The binder covers a largely nonpolar surface of the Metamycoplasma F0F1 ATP synthase epsilon subunit, where the face of a β-sheet meets nearby loops and a helix. It is a helical minibinder of 68 residues. Every structure and binding effect described here is a prediction from computation, not a measurement.

Target sequence: MAKLFNITINTPDGLYLDEDIQIATFKTSQGYKGIMANATEFTAAIIPSKLILKYGDNTEKIYYVGTGIIHFKDNYMSIIINEISLTPLQKIKFEENEEAKKYSIIEQFSIKRNLIK

Starting binder sequence: DELAVIIAIVIRAAAKGVDIEPYKEFFSKLSPEDKEKYKKEARELFKELYGEDLSPYEKLLEELFEDQ

Structure prediction before any mutation:
Amino acid sequence: MAKLFNITINTPDGLYLDEDIQIATFKTSQGYKGIMANATEFTAAIIPSKLILKYGDNTEKIYYVGTGIIHFKDNYMSIIINEISLTPLQKIKFEENEEAKKYSIIEQFSIKRNLIK
Amino acid sequence: DELAVIIAIVIRAAAKGVDIEPYKEFFSKLSPEDKEKYKKEARELFKELYGEDLSPYEKLLEELFEDQ
């Protein structure tokens, strides 16, 4: 059986997910990173992208996430992100195109706020 | 900047009861100058992002940057 670690994901609205997983794959400013059990401690910023969780039975789930922070220590991964969904969001599609890349994170949040509000 | 946005997100989550302990060591390592810079930027961003002043949560902001 694959070695597992705990992942918790919180949003500003509270706990979203608390599960044991095999691999977490997420995007930072340096690109996508994959983390497995017994990785060394780190803290990193997460940028809007896919978060891919692989479970002990080798099934995978894809989450669409916004901006946040991730900390990993002693097989415990703690994430806070402003948004998470199982479906692609309009703001994520906006952030992935060339036009969205011209905007700072602040401007992207302001555009999102106006579009969703 | 990206870090200031993240701080605003963390404080919003903390205001709703989310534990910030995992992130304290990272922020506590910033220089005193950087701590003040990012707190200022985070206060501005919090209002921009959430439409309210951060002032009710100032204690949480200070806790995030406490020396560890």

At the outset, the binder's first helix lies against the target's Pro12, Ala45, Thr67 to Ile69, Ile80 and Asn82. Its second helix covers target Thr43, Ile69, His71, Ser78 and Ile80, while its first and third both reach target Phe109. Each candidate is made from, and compared with, the working design, meaning the best so far.

The first candidate has tryptophan in place of Arg12 and leucine in place of Ala13, both in the first helix, and phenylalanine in place of Tyr23 in the second. It underperforms in silico. Position 12 leaves target Pro12 for Thr67 and Asn82, and Leu13 reaches beyond Ile80 to Ile81 and Asn82. Phe23 loses the tyrosine's hydrogen bond to the target's Ser78 backbone but adds Ile70. The binder sits differently, perhaps to accommodate the added bulk, though no single substitution can be blamed.

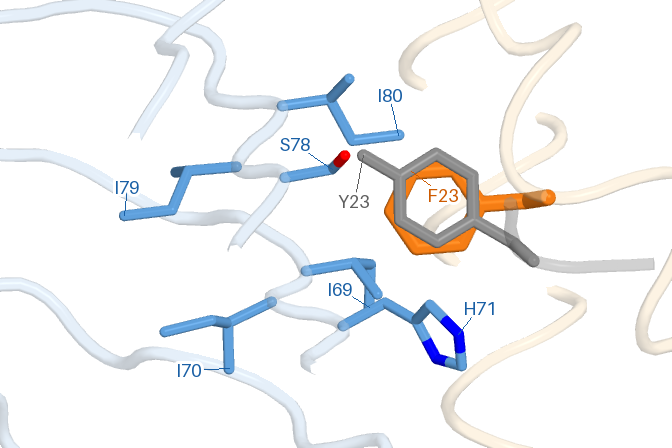
Phenylalanine in place of Tyr23 near target Ile69, His71, Ser78 and Ile80, with the old side chain gray, the new one orange and target residues blue. Dashes in these pictures mark polar contacts in a single prediction; the text goes by what most predictions agree on, which may be fewer bonds.

With tyrosine in place of Lys16, in the first helix, the design underperforms in silico. The lysine rests on target Pro12, whereas the tyrosine finds no lasting partner. The binder shifts, picking up contacts with target Thr67 and Ile69 but losing its packing on Ile105 and Ser78.

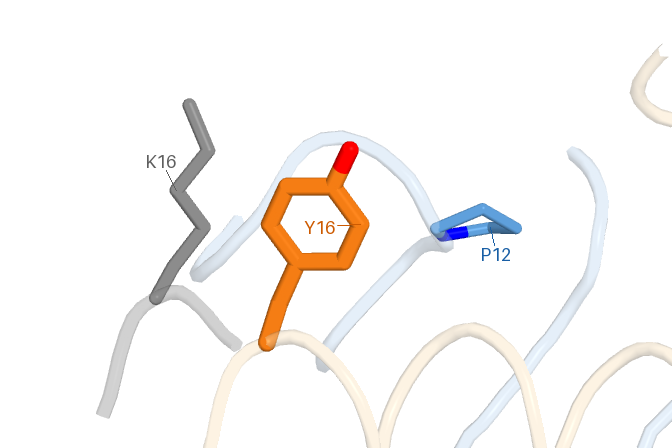
Tyrosine in place of Lys16, with target Pro12.

Tryptophan in place of Lys16 also underperforms in silico. This ring does reach target Pro12 and Asp13, yet the binder again moves and loses packing on Ile105 and Ser78. A flexible, positive side chain may suit this acidic loop better than either aromatic.

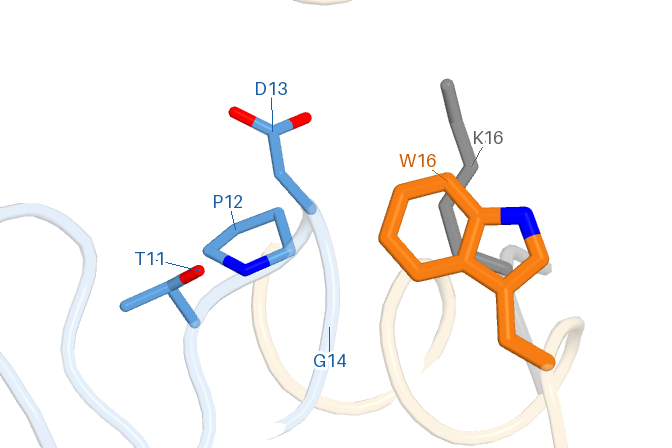
Tryptophan in place of Lys16, beside target Thr11 to Gly14.

A candidate with tryptophan in place of Ile6 in the first helix and methionine in place of Leu49 in the third underperforms in silico by a wide margin. Ile6 originally fits against target Ala45, Gly68 and Ile69, and Leu49 against Phe109. The altered binder cannot be placed reliably, so its contacts are unknown. Crowding by the tryptophan is plausible, but this pair does not isolate it.

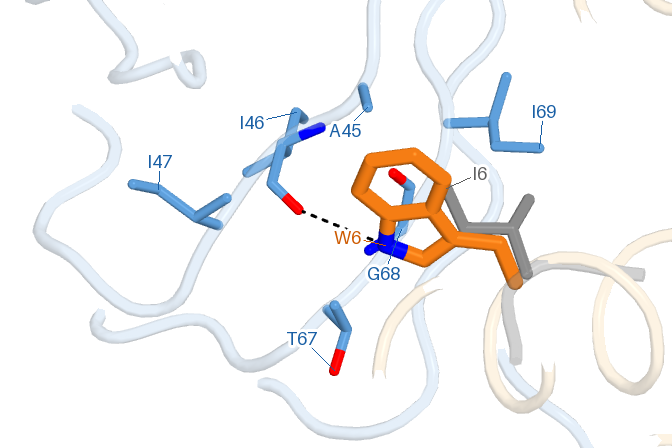
Tryptophan in place of Ile6, with target Ala45, Gly68 and Ile69.

Leucine in place of Glu2, at the start of the first helix, outperforms the working design in silico. The glutamate lies against target Ile105; after a shift of the binder, the leucine only grazes Ala45, Ile47 and Thr67, and binder Val5 leaves Phe109. These contacts do not explain the gain, although removing a charge from nonpolar surroundings may help. Leu2 is carried forward.

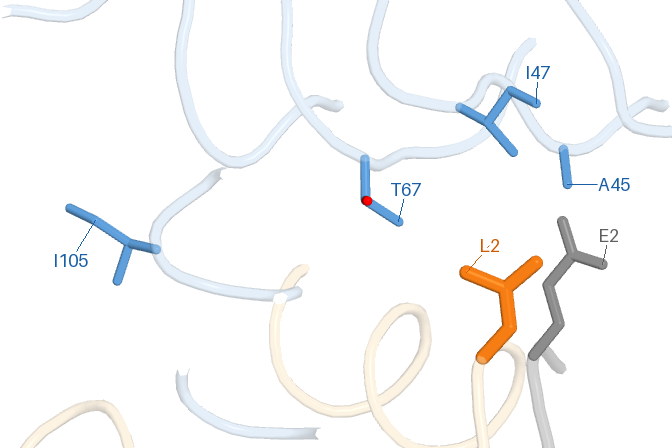
Leucine in place of Glu2, with target Ala45, Ile47, Thr67 and Ile105.

Next come valine in place of Lys16, histidine in place of Pro22 in the second helix, and tryptophan in place of the binder's Glu41 in the third. Together they underperform in silico. Val16 settles on target Pro12, where the lysine now only brushes Pro12 and Asp13. His22 adds target Tyr76 to the proline's His71 and Ser78, binder Tyr23 gains a hydrogen bond to Ser78, and position 41 stays clear of the target. The added contacts leave the decline unexplained.

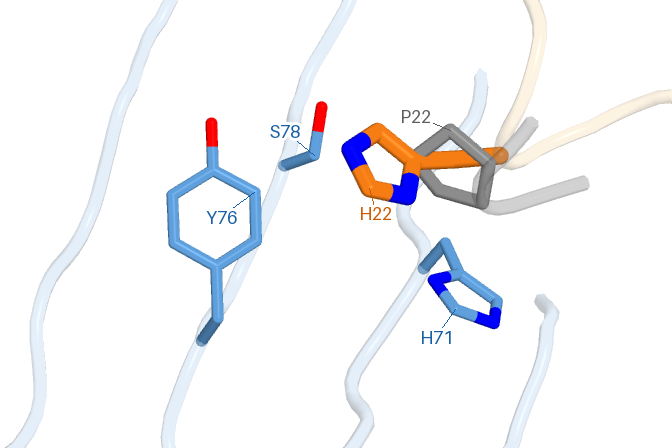
Histidine in place of Pro22, with target His71, Tyr76 and Ser78.

Alanine in place of Phe26, in the second helix, performs about the same in silico. Both side chains touch target Thr43, which suggests that the ring adds little here. The working design keeps Phe26.

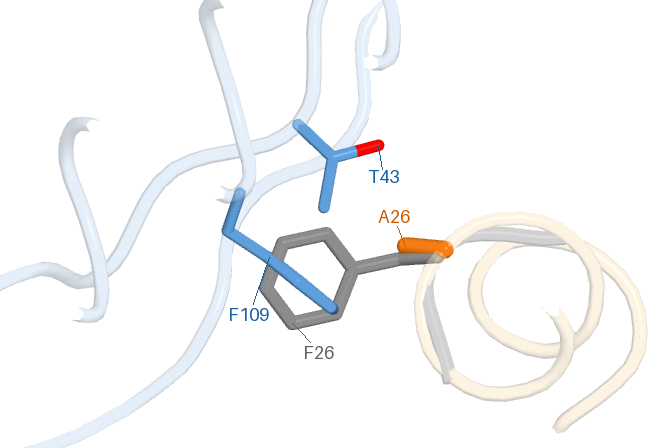
Alanine in place of Phe26 near target Thr43 and Phe109, with the old binder laid onto the new pose.

Phenylalanine in place of Leu3, tyrosine in place of Phe27 and lysine in place of Glu48, one in each helix, together underperform heavily in silico. Positions 3 and 48 have no steady hold on the target before or after. Phe27 sits against target Ile69, which Tyr27 scarcely reaches. A hydroxyl may be unwelcome beside that isoleucine, but the other substitutions could also disturb the binder's own structure.

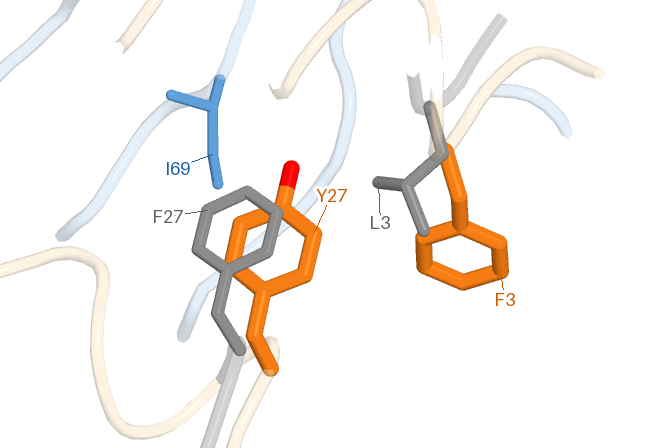
Tyrosine in place of Phe27 and phenylalanine in place of Leu3, with target Ile69.

The candidate with phenylalanine in place of Arg12 and tryptophan in place of Phe27 also underperforms by a large margin in silico. The new rings keep their predecessors' target partners, Pro12 and Ile69 respectively, but the binder shifts. Its Phe26 gains Ala44 and Ile69, while Val10 comes off Ile80 and Pro22 off Ser78. One or both rings may be prying the helices from their seat on the sheet.

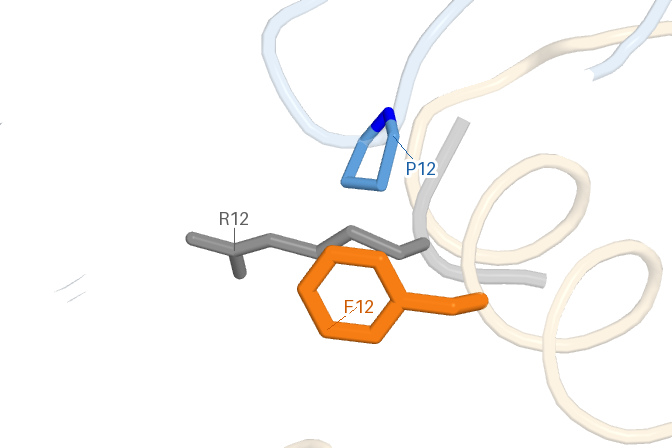
Phenylalanine in place of Arg12, with target Pro12.

Phenylalanine in place of Tyr23, serine in place of Lys29 in the second helix and serine in place of Asp53 in a loop together outperform the working design in silico. Phe23 gives up the hydrogen bond to the target's Ser78 backbone, keeps Ile69, His71, Ser78 and Ile80, and adds Ile70. Positions 29 and 53 remain off the interface. A nonpolar ring plausibly suits this isoleucine-rich patch, but it is not tested alone, and it also appears in the underperforming first candidate. All three substitutions are kept.

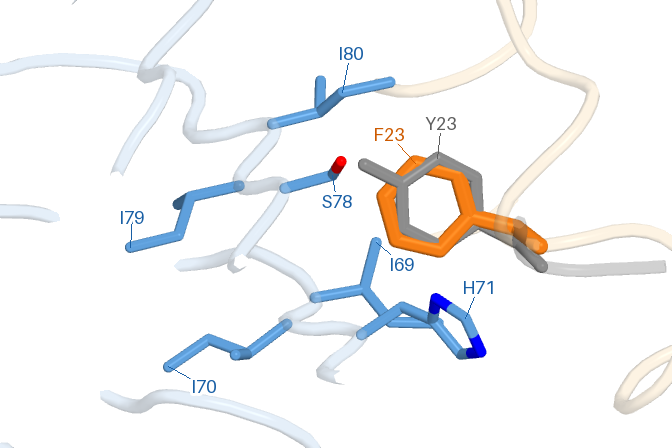
Phenylalanine in place of Tyr23, with target Ile69 to His71 and Ser78 to Ile80.

With tyrosine in place of Pro22 and tyrosine in place of Phe23, the design underperforms sharply in silico. Tyr22 meets target His71 and Ser78, as the proline does. Tyr23 loses Ile70 and hydrogen-bonds to Ser78, including its backbone. Those bonds do not rescue the pair, perhaps because burying a hydroxyl costs its interactions with water, or because position 22 is now too bulky.

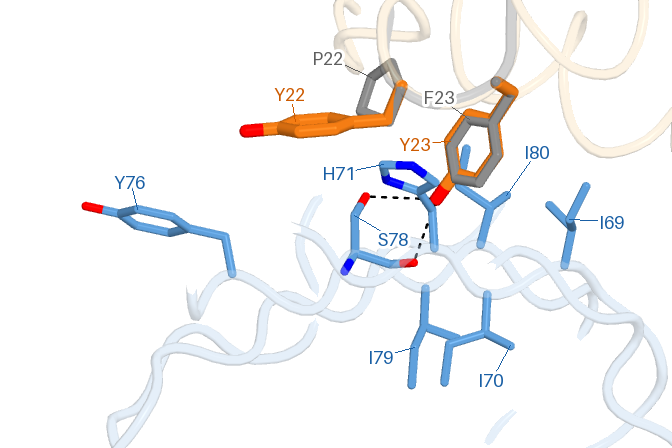
Tyrosine in place of both Pro22 and Phe23 near target Ile69, His71, Ser78 and Ile80, with the old binder laid onto the new pose.

A candidate carrying lysine in place of Arg12 and asparagine in place of Tyr38, in the third helix, outperforms the working design in silico. Lys12 lies on target Pro12 as the arginine does, and position 38 has no steady target contact in either form. Nearby, binder Ile9 gains Pro12 and Lys16 gains Asp13. The slimmer lysine may let the helix settle closer to this loop, though Asn38 could contribute indirectly. Both enter the working design.

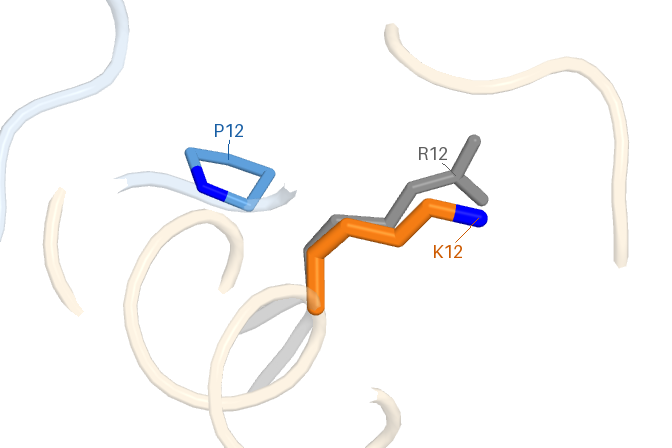
Lysine in place of Arg12, with target Pro12.

Glycine in place of Asp19, in the loop after the first helix, comes with lysine in place of Phe23 and methionine in place of Phe26. In silico, this combination underperforms greatly. Position 19 still only skims target Ile80, but Lys23 loses all the ring's packing. The binder shifts, Met26 spreads from target Thr43 to Ala44, Ala45 and Ile69, and Lys16 forms a salt bridge with Asp13, while contacts with Phe109 and Ser78 are lost. Trading the ring for a charge on a nonpolar patch is the likeliest cause.

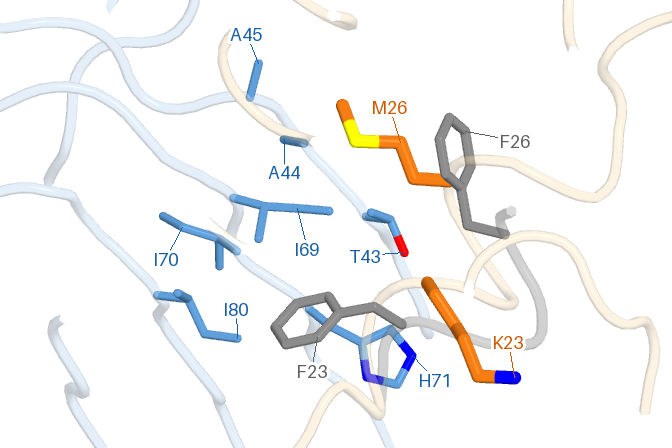
Lysine in place of Phe23 and methionine in place of Phe26, with target Thr43 to Ala45, Ile69 to His71 and Ile80.

Serine in place of Pro22 leaves performance in silico essentially unchanged. It keeps the contact with target His71 and drops that with Ser78, so neither that contact nor the proline's rigidity seems essential. Pro22 stays.

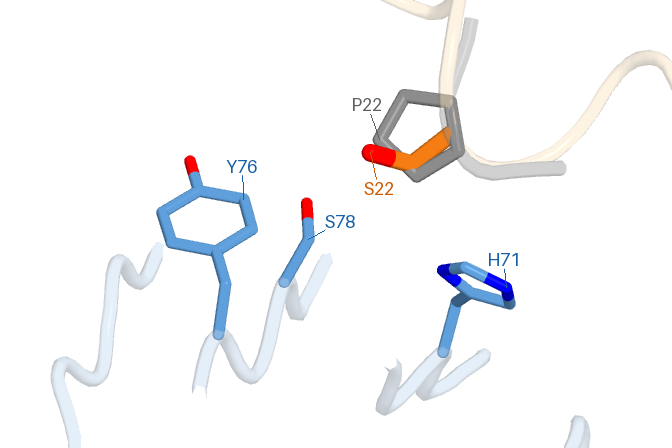
Serine in place of Pro22, with target His71, Tyr76 and Ser78.

On its own, tryptophan in place of Ile6 underperforms severely in silico. It keeps target Ala45 and Gly68, exchanges Ile69 for Ile106 and hydrogen-bonds to Thr67. The binder moves, and although its Tyr50 gains Pro12, Ile9 leaves Thr67 and Leu49 leaves Ile106. The hollow over the target's alanine and glycine appears too shallow for an indole ring, consistent with the earlier Trp6 candidate.

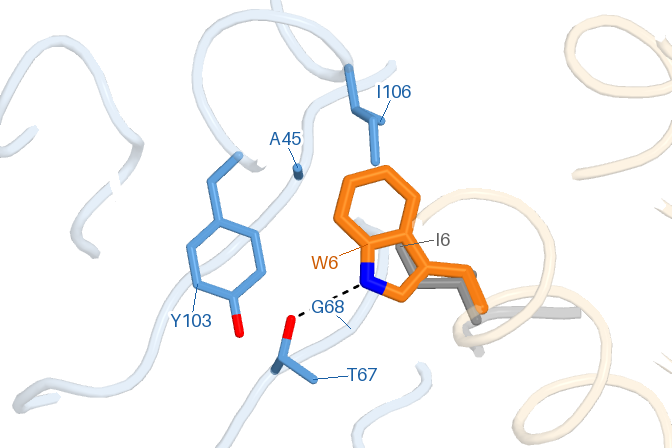
Tryptophan in place of Ile6 near target Ala45, Thr67, Gly68 and Ile106, with the old binder laid onto the new pose.

Tyrosine in place of Phe27, paired with aspartate in place of the binder's Glu41, underperforms in silico. The tyrosine stays on target Ile69, the shorter acid loses a glancing contact with target Arg113, and binder Lys16 slips off Asp13. Either substitution could be responsible, though every candidate that enlarges Phe27 has fared worse.

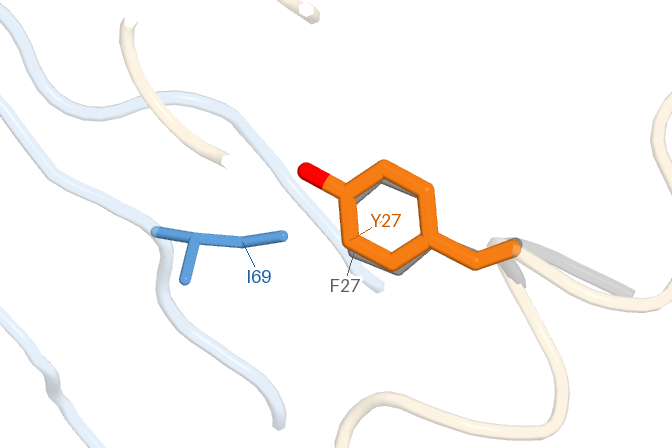
Tyrosine in place of Phe27, with target Ile69.

With tyrosine in place of Leu45, in the third helix, the candidate runs about level with the working design in silico. The ring keeps target Phe109 and adds packing and a hydrogen bond with Arg113. Binder Val5 loses Phe109 and Ile9 loses Pro12, which may cancel the benefit. Leu45 is retained.

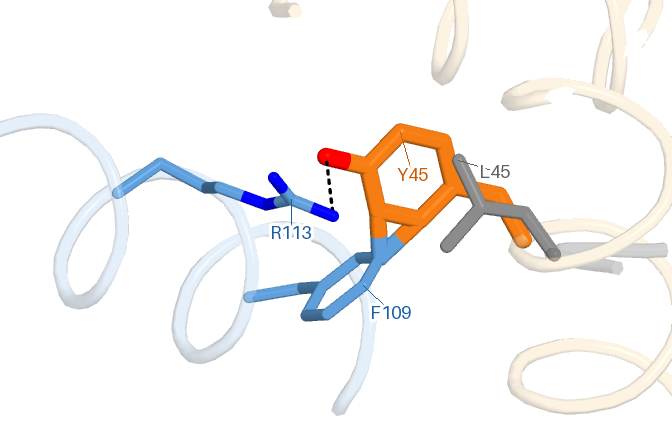
Tyrosine in place of Leu45, with target Phe109 and Arg113.

The best design overall carries Leu2, Lys12, Phe23, Ser29, Asn38 and Ser53. It far outperforms the starting binder in silico, and its interface is predicted with confidence. In this model, Leu2 rests against target Ser110 and Leu115.

Final binder sequence: DLLAVIIAIVIKAAAKGVDIEPFKEFFSSLSPEDKEKNKKEARELFKELYGESLSPYEKLLEELFEDQ

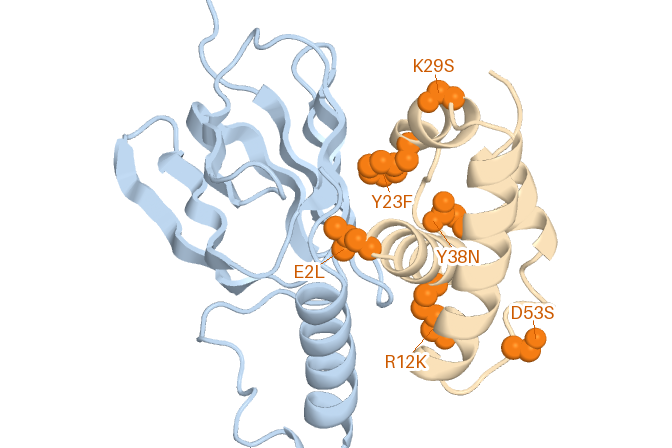
The whole final complex, with the target pale blue, the binder pale orange and side chains that differ from the start as orange spheres.

Against this target, the predictions favor closely fitting nonpolar side chains across the sheet: isoleucine at binder position 6 over target Ala45, Gly68 and Ile69, and phenylalanines at 23 and 27 against Ile69, the former also reaching Ile70, His71 and Ile80. Aliphatic binder residues complete the interface, with Ile9, Val10 and Val18 along the sheet and loops, and Leu2, Val5, Leu45 and Leu49 toward the target's helix. Beside the target's Pro12 and Asp13, the predictions favor flexible lysines at binder positions 12 and 16, while positions 22 and 26 tolerate small side chains. They argue against tryptophan at 6 and aromatics at 16 and, less directly because these were tried only in combination, against aromatics at 12, larger rings at 27 and a charge at 23. Extra contacts or hydrogen bonds bring no reliable gain in predicted binding when existing packing is lost elsewhere.